Shaping a minibinder for a beta-hydroxyacyl-ACP dehydratase

A strand's backbone needs hydrogen-bond partners, while nonpolar side chains are best shielded from water. This site on the beta-hydroxyacyl-ACP dehydratase from the Telluria group presents both needs at once, with a strand lying beside a short stretch of helix and loops rich in aromatic rings. The binder is an 84-residue miniprotein. All structures and binding outcomes here are predicted from modeled complexes, and none is measured.

Target sequence: MSERAVTLPGEALHFAPGAPYYDGHFEGNPITPAIAQIGACLARLAPYAADLGRSARPLAARFYAVIAPGDTIFLTWKLGQDGAVEAALYRSEQLCSRITFELADAGGGL

Starting binder sequence: MENEKAEDYEIVSAQIRAKKGDRLYVEVVLINPETGTLFGFRVLYKEDEGSLIDYEVMLLSKNASPEVIEKAKKIAEKVLEEYR

This is the structural model for those sequences.
């Protein structure tokens, strides 16, 4: 078996002020939606998975603190066993989000 | 796509995301593991009544069937019930 380890460097993320998913959500306290956070993580993970002949999909996500537009967020990665990958999103030392992905053989995603 | 069944979707996340006054924002994210279709659903509830005030569907695919939307609503209601 020759499985390649996925090595993803940490990076800063920003969720653009004025993105349409903030409209009407939440009177003066905009909240970055879970699906936007998952999508941002997927955008970074999917190309690396594809280079390994795999696809990525979210399995589970947990949200601990609100991410507002313009917050400086640091994305970190942790590789688990059996193709599991975990994204963690931090604002400074505060864990905001944890999203678990599965890398699977690229067999049929569109 | 209009024949997508609620049973085909699994929960990625279901949480109260924020509270302000008597209002709760609940978000549900579902995935169809067969297709990879990801469905996001945000609802606003008034805490004292558990009443739906408004909702928004956020999709990474073309359409959400009424069955999938109803499943997301039921999941959100259960999150609210467990909160109380």

The binder meets the target with a four-stranded sheet. Its first strand pairs with the target's backbone, V12 of the binder bonding to A61 of the target. Every swap below is in the binder, and each variant is built on and compared with the reference, the best design so far.

For Q to K at position 15 with R to L at position 42, the model expects binding to fall sharply. In the reference, Q15 on the binder's first strand hydrogen-bonds to the backbone of target F63, and R42 on its third strand bonds to the backbone of target Y21. Leucine's side chain cannot make such a bond, but the variant has no reliable placement, so neither swap can be singled out.

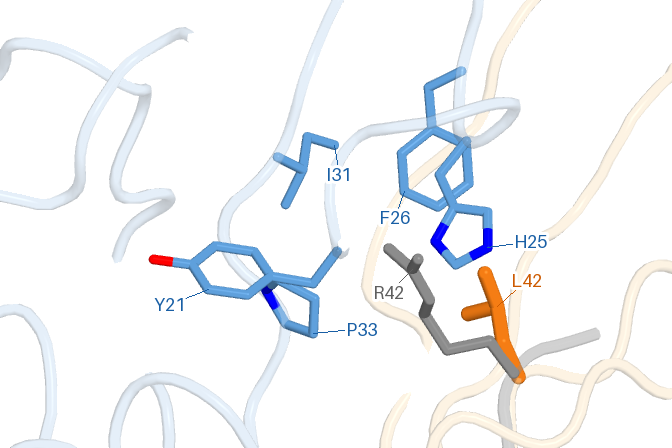
R to L at position 42 near target Y21, H25 and P33, with the old side chain gray, the new one orange and target residues blue. These views use one predicted model apiece and draw its polar contacts as dashes; the text counts only contacts that most of the models share.

With Q to R at position 15 and L to I at position 60, predicted binding is greatly diminished. Again the complex cannot be modeled with confidence. Arginine would put positive charge beside target R62, while isoleucine reshapes a loop residue that rests on target I35. Either could contribute.

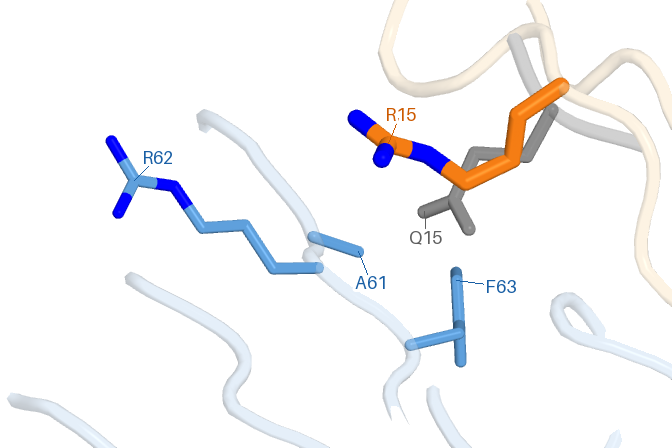
Q to R at position 15, beside target A61, R62 and F63.

The pair L to I at position 44 and K to R at position 73 is predicted to outperform the reference, and replaces it. Neither position had a steady target contact. Now I44, on the binder's third strand, grazes target H25, while helical R73 still has none. Binder V29 gains contact with target A34, and binder R42 bonds to the backbone of target I31, although binder E56 loses its bond to target H25. The benefit may be indirect, and cannot be assigned to one swap.

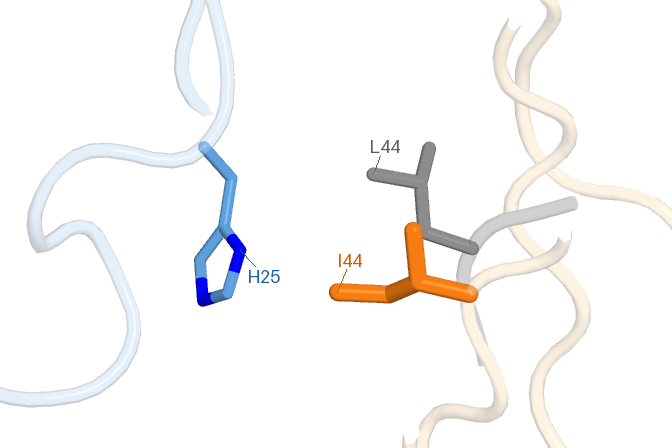
L to I at position 44, near target H25.

For L to E at position 38, the model expects binding to drop steeply. The leucine, on the third strand, lies against target P58, and without it no dependable pose emerges. The likely cause is the cost of taking a carboxylate out of water and into a nonpolar patch.

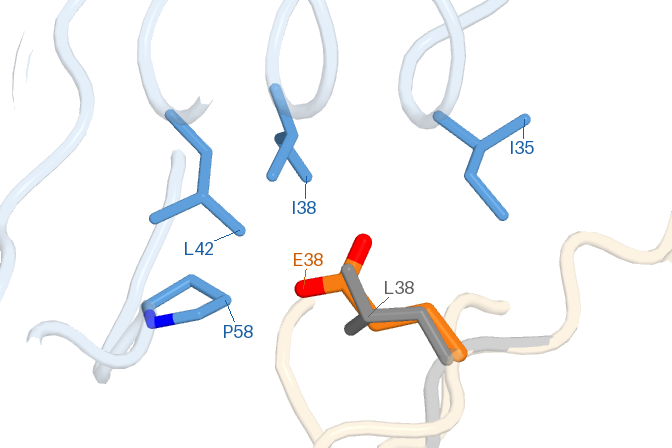
L to E at position 38, laid onto the earlier design's pose near target I35, I38 and P58.

With F to Y at position 39, predicted binding is about preserved. Both rings only brush target I35, so the added hydroxyl seems to matter little. A few contacts appear elsewhere, but the reference stays.

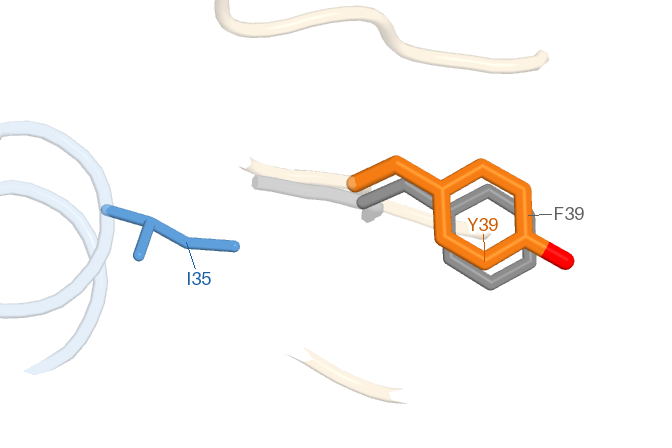
F to Y at position 39, near target I35.

The swap Y to M at position 25 outperforms the reference in the prediction and is carried forward. Old and new side chains both lie against target F26 from the binder's second strand. Nearby, binder I44 now settles on target H25, binder E56 regains its bond to that histidine, and binder R42 packs against target P33. The slimmer, flexible methionine may keep the nonpolar contact while letting its neighbors fit better.

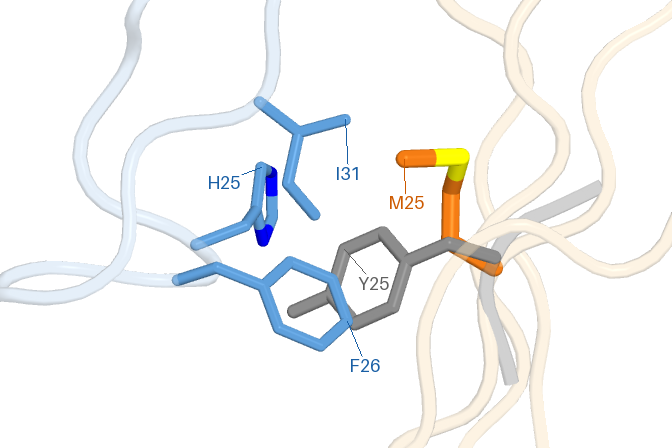
Y to M at position 25, near target H25, F26 and I31.

For Q to Y at position 15 with E to T at position 56, the model expects binding to fall a long way. Tyrosine still covers target R62 and F63 but lacks glutamine's bond to the backbone. The short threonine on the fourth strand no longer bonds to target H25, and binder S13 lets go of target A61. Retained packing apparently cannot make up for these lost polar links.

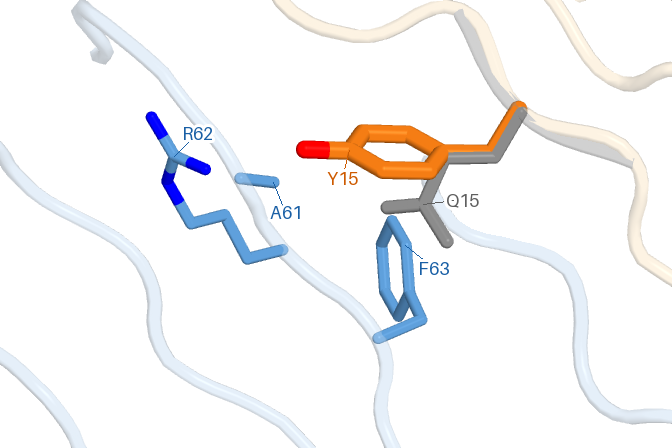
Q to Y at position 15, beside target A61, R62 and F63.

With A to L at position 18, predicted binding is essentially unchanged. The larger side chain on the first strand keeps target F26 and also reaches target I31, but binder K20 loses its bond to the backbone of target E27. The changes may cancel, and alanine stays.

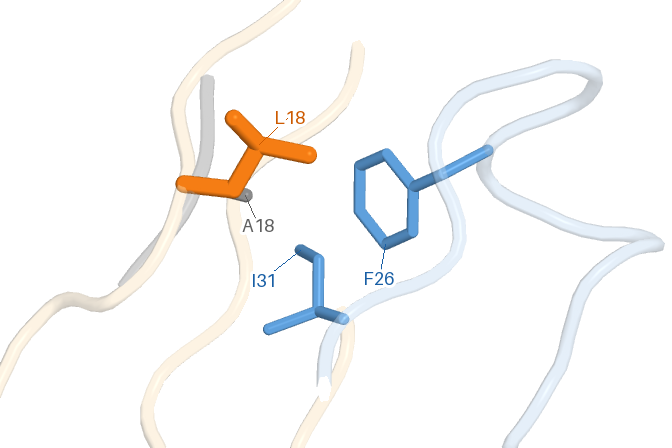
A to L at position 18, beside target F26 and I31.

The combination of R to L at position 17 and E to F at position 27 is predicted to underperform the reference badly. Binder R17 had rested on target F63, while binder E27 lay against target P33 and A34 and bonded to the latter's backbone. Phenylalanine adds bulk and cannot accept that bond, a plausible cause, though the model finds no trustworthy arrangement to inspect.

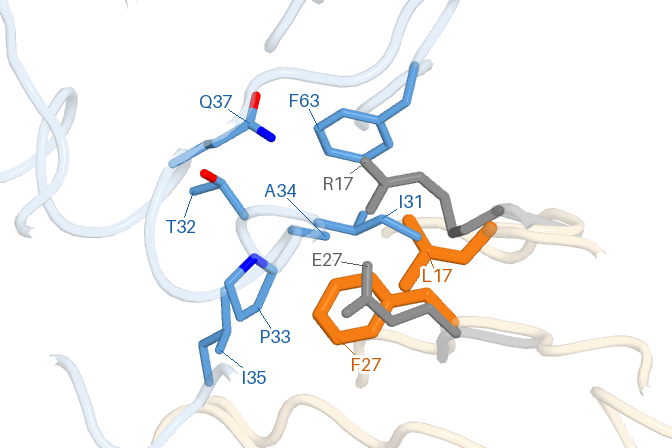
R to L at position 17 and E to F at position 27, laid onto the earlier design's pose near target P33, A34 and F63.

For L to M at position 38, the model expects binding to hold. Methionine keeps target P58 and extends to target I35 and I38. Set beside the glutamate result, this suggests that nonpolar character matters more here than extra reach. Leucine is retained.

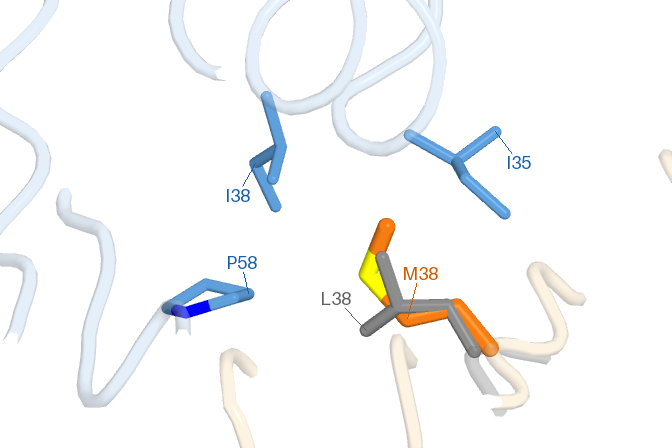
L to M at position 38, near target I35, I38 and P58.

With V to F at position 12 and Q to G at position 15, predicted binding is much diminished. The phenylalanine spreads over target I38 and P58 through A61, but valine's backbone pairing with target A61 is gone. Glycine has no steady contact, and binder S13 and R17 lose theirs. The first strand appears to loosen despite the added bulk, and either swap could be responsible.

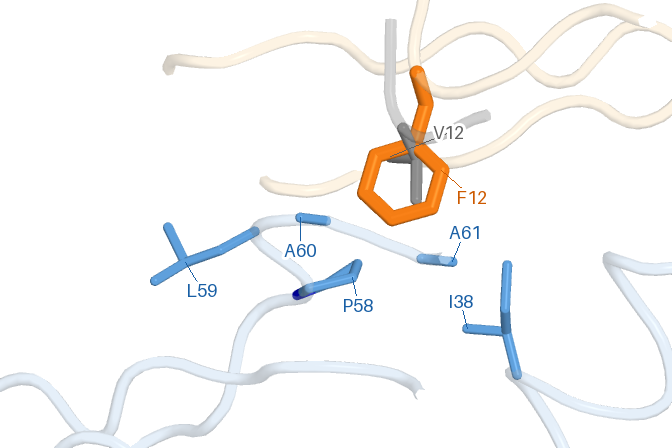
V to F at position 12, near target I38, P58, L59, A60 and A61.

The pair V to P at position 43 and Y to M at position 55 underperforms the reference in the model. Neither position has steady target contact before or after, yet binder V29 loses its packing on target I35 and I38. Proline lacks the backbone NH used in strand pairing, so a distorted binder sheet is one possible reason.

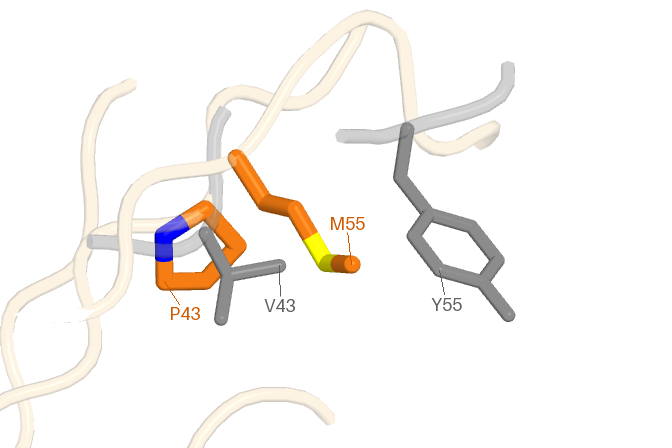
V to P at position 43 and Y to M at position 55, with no target residue close enough to draw.

For S to A at position 13 with M to R at position 58, the model expects binding to stay about level. Alanine gives up serine's bond to the backbone of target A61. Methionine only skimmed target H25, and arginine likewise skims target D23 and H25. Binder E56 also loses its histidine bond, so neither bond looks indispensable in this setting. The reference is kept.

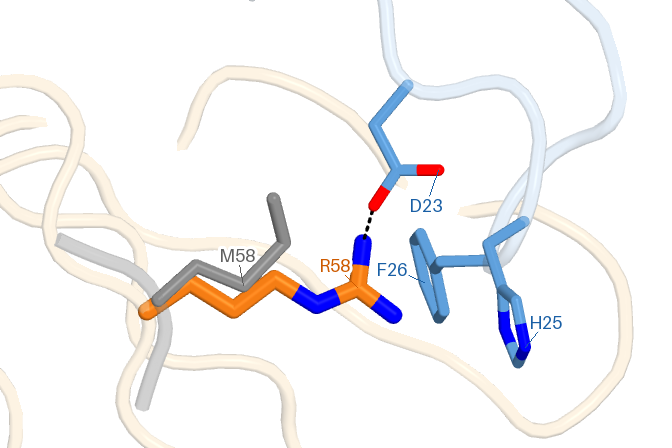
M to R at position 58, near target D23, H25 and F26.

With F to H at position 39, predicted binding is roughly preserved. Histidine makes the same glancing contact with target I35, suggesting a position that tolerates more polar rings. Phenylalanine remains.

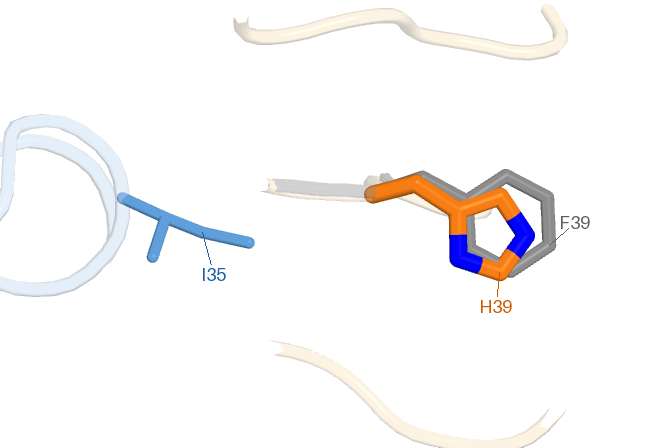
F to H at position 39, near target I35.

The swap S to E at position 13 is predicted to underperform the reference. Glutamate lies against target A61 and F63 without serine's backbone bond. Since the alanine variant also lacks that bond and holds level, glutamate's size or charge is the likelier problem.

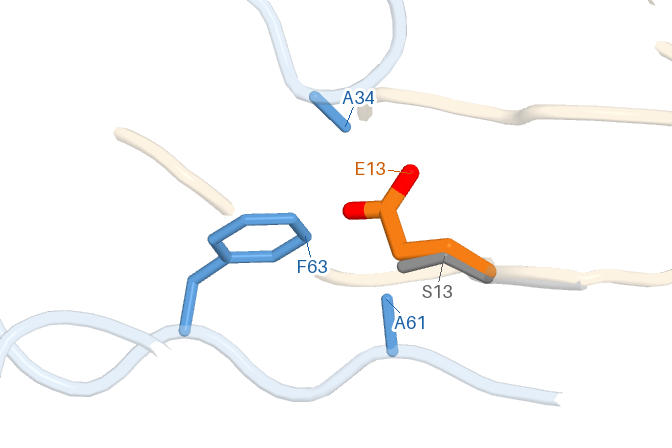
S to E at position 13, near target A34, A61 and F63.

For A to L at position 18 with P to E at position 66, the model expects binding to hold. Leucine again adds target I31 while binder K20 loses its backbone bond. Position 66, in the binder's helix, has no steady target contact with either residue. Neither swap is kept.

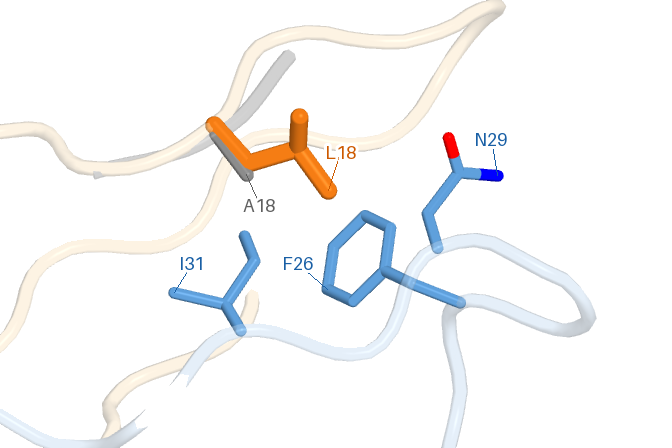
A to L at position 18, near target F26, N29 and I31.

With K to H at position 20 and R to M at position 42, predicted binding is diminished. Histidine stays on target F26 but trades the bond to target E27's backbone for one to target N29. Methionine packs against target H25 and P33, yet cannot replace arginine's bonds to the backbone of target Y21 and I31. That loss may explain the result, though the swaps are not separated.

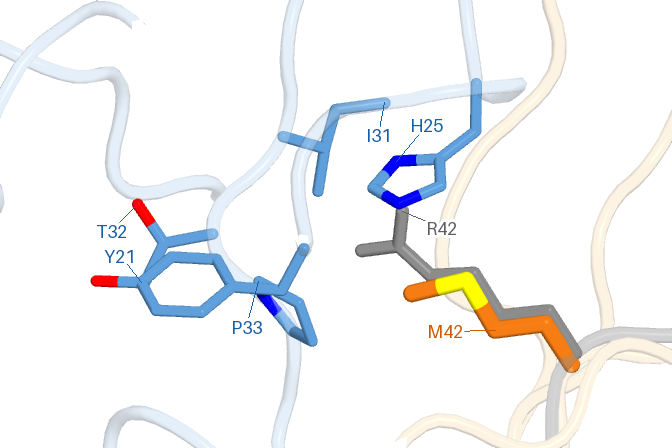
R to M at position 42, near target Y21, H25, I31 and P33.

The pair L to Y at position 24 and R to V at position 42 falls short of the reference in the prediction. Position 24 hardly meets target F26 with either residue. Valine touches target H25 but again forfeits arginine's backbone bonds, and a new salt bridge from binder R23 to target E27 apparently does not compensate.

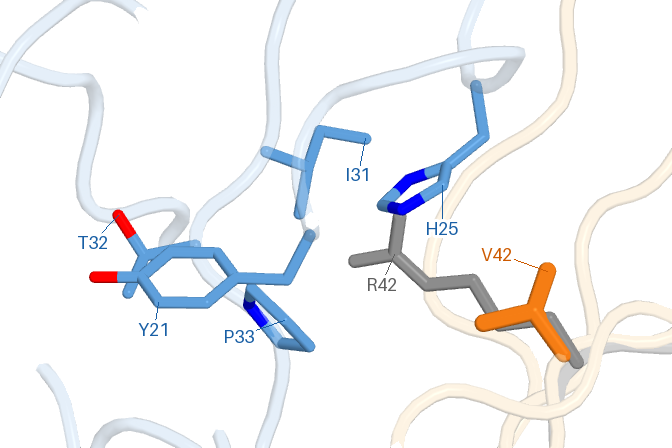
R to V at position 42, near target Y21, H25, I31 and P33.

The best design overall carries Y to M at position 25, L to I at position 44 and K to R at position 73. It is predicted to bind better than the start, and its interface is modeled with confidence.

Final binder sequence: MENEKAEDYEIVSAQIRAKKGDRLMVEVVLINPETGTLFGFRVIYKEDEGSLIDYEVMLLSKNASPEVIEKARKIAEKVLEEYR

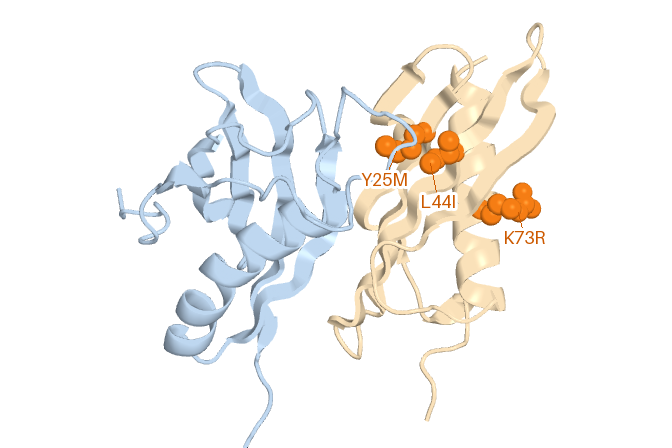
The final complex, with the target pale blue, the binder pale orange and side chains that differ from the start as orange spheres.

The predictions favor a binder that satisfies this target's exposed backbone. That means binder V12 paired with target A61, binder Q15 bonded to target F63, binder E27 to target A34, and binder R42 to target Y21 and I31. Every variant altering these binder residues fares worse, although each carries a second swap, so their individual importance remains an inference.

Around those anchors, the predictions favor moderately sized nonpolar side chains: methionine at binder position 25 against target F26, isoleucine at 44 against target H25, valine at 29 on the target's helix, and leucine or methionine at 38 against target P58. Position 13 is best kept small, while 18 and 39 allow some variety. The predictions argue against glutamate at 13 or 38, probably against proline within the sheet, and against trading the polar anchors for more nonpolar contact.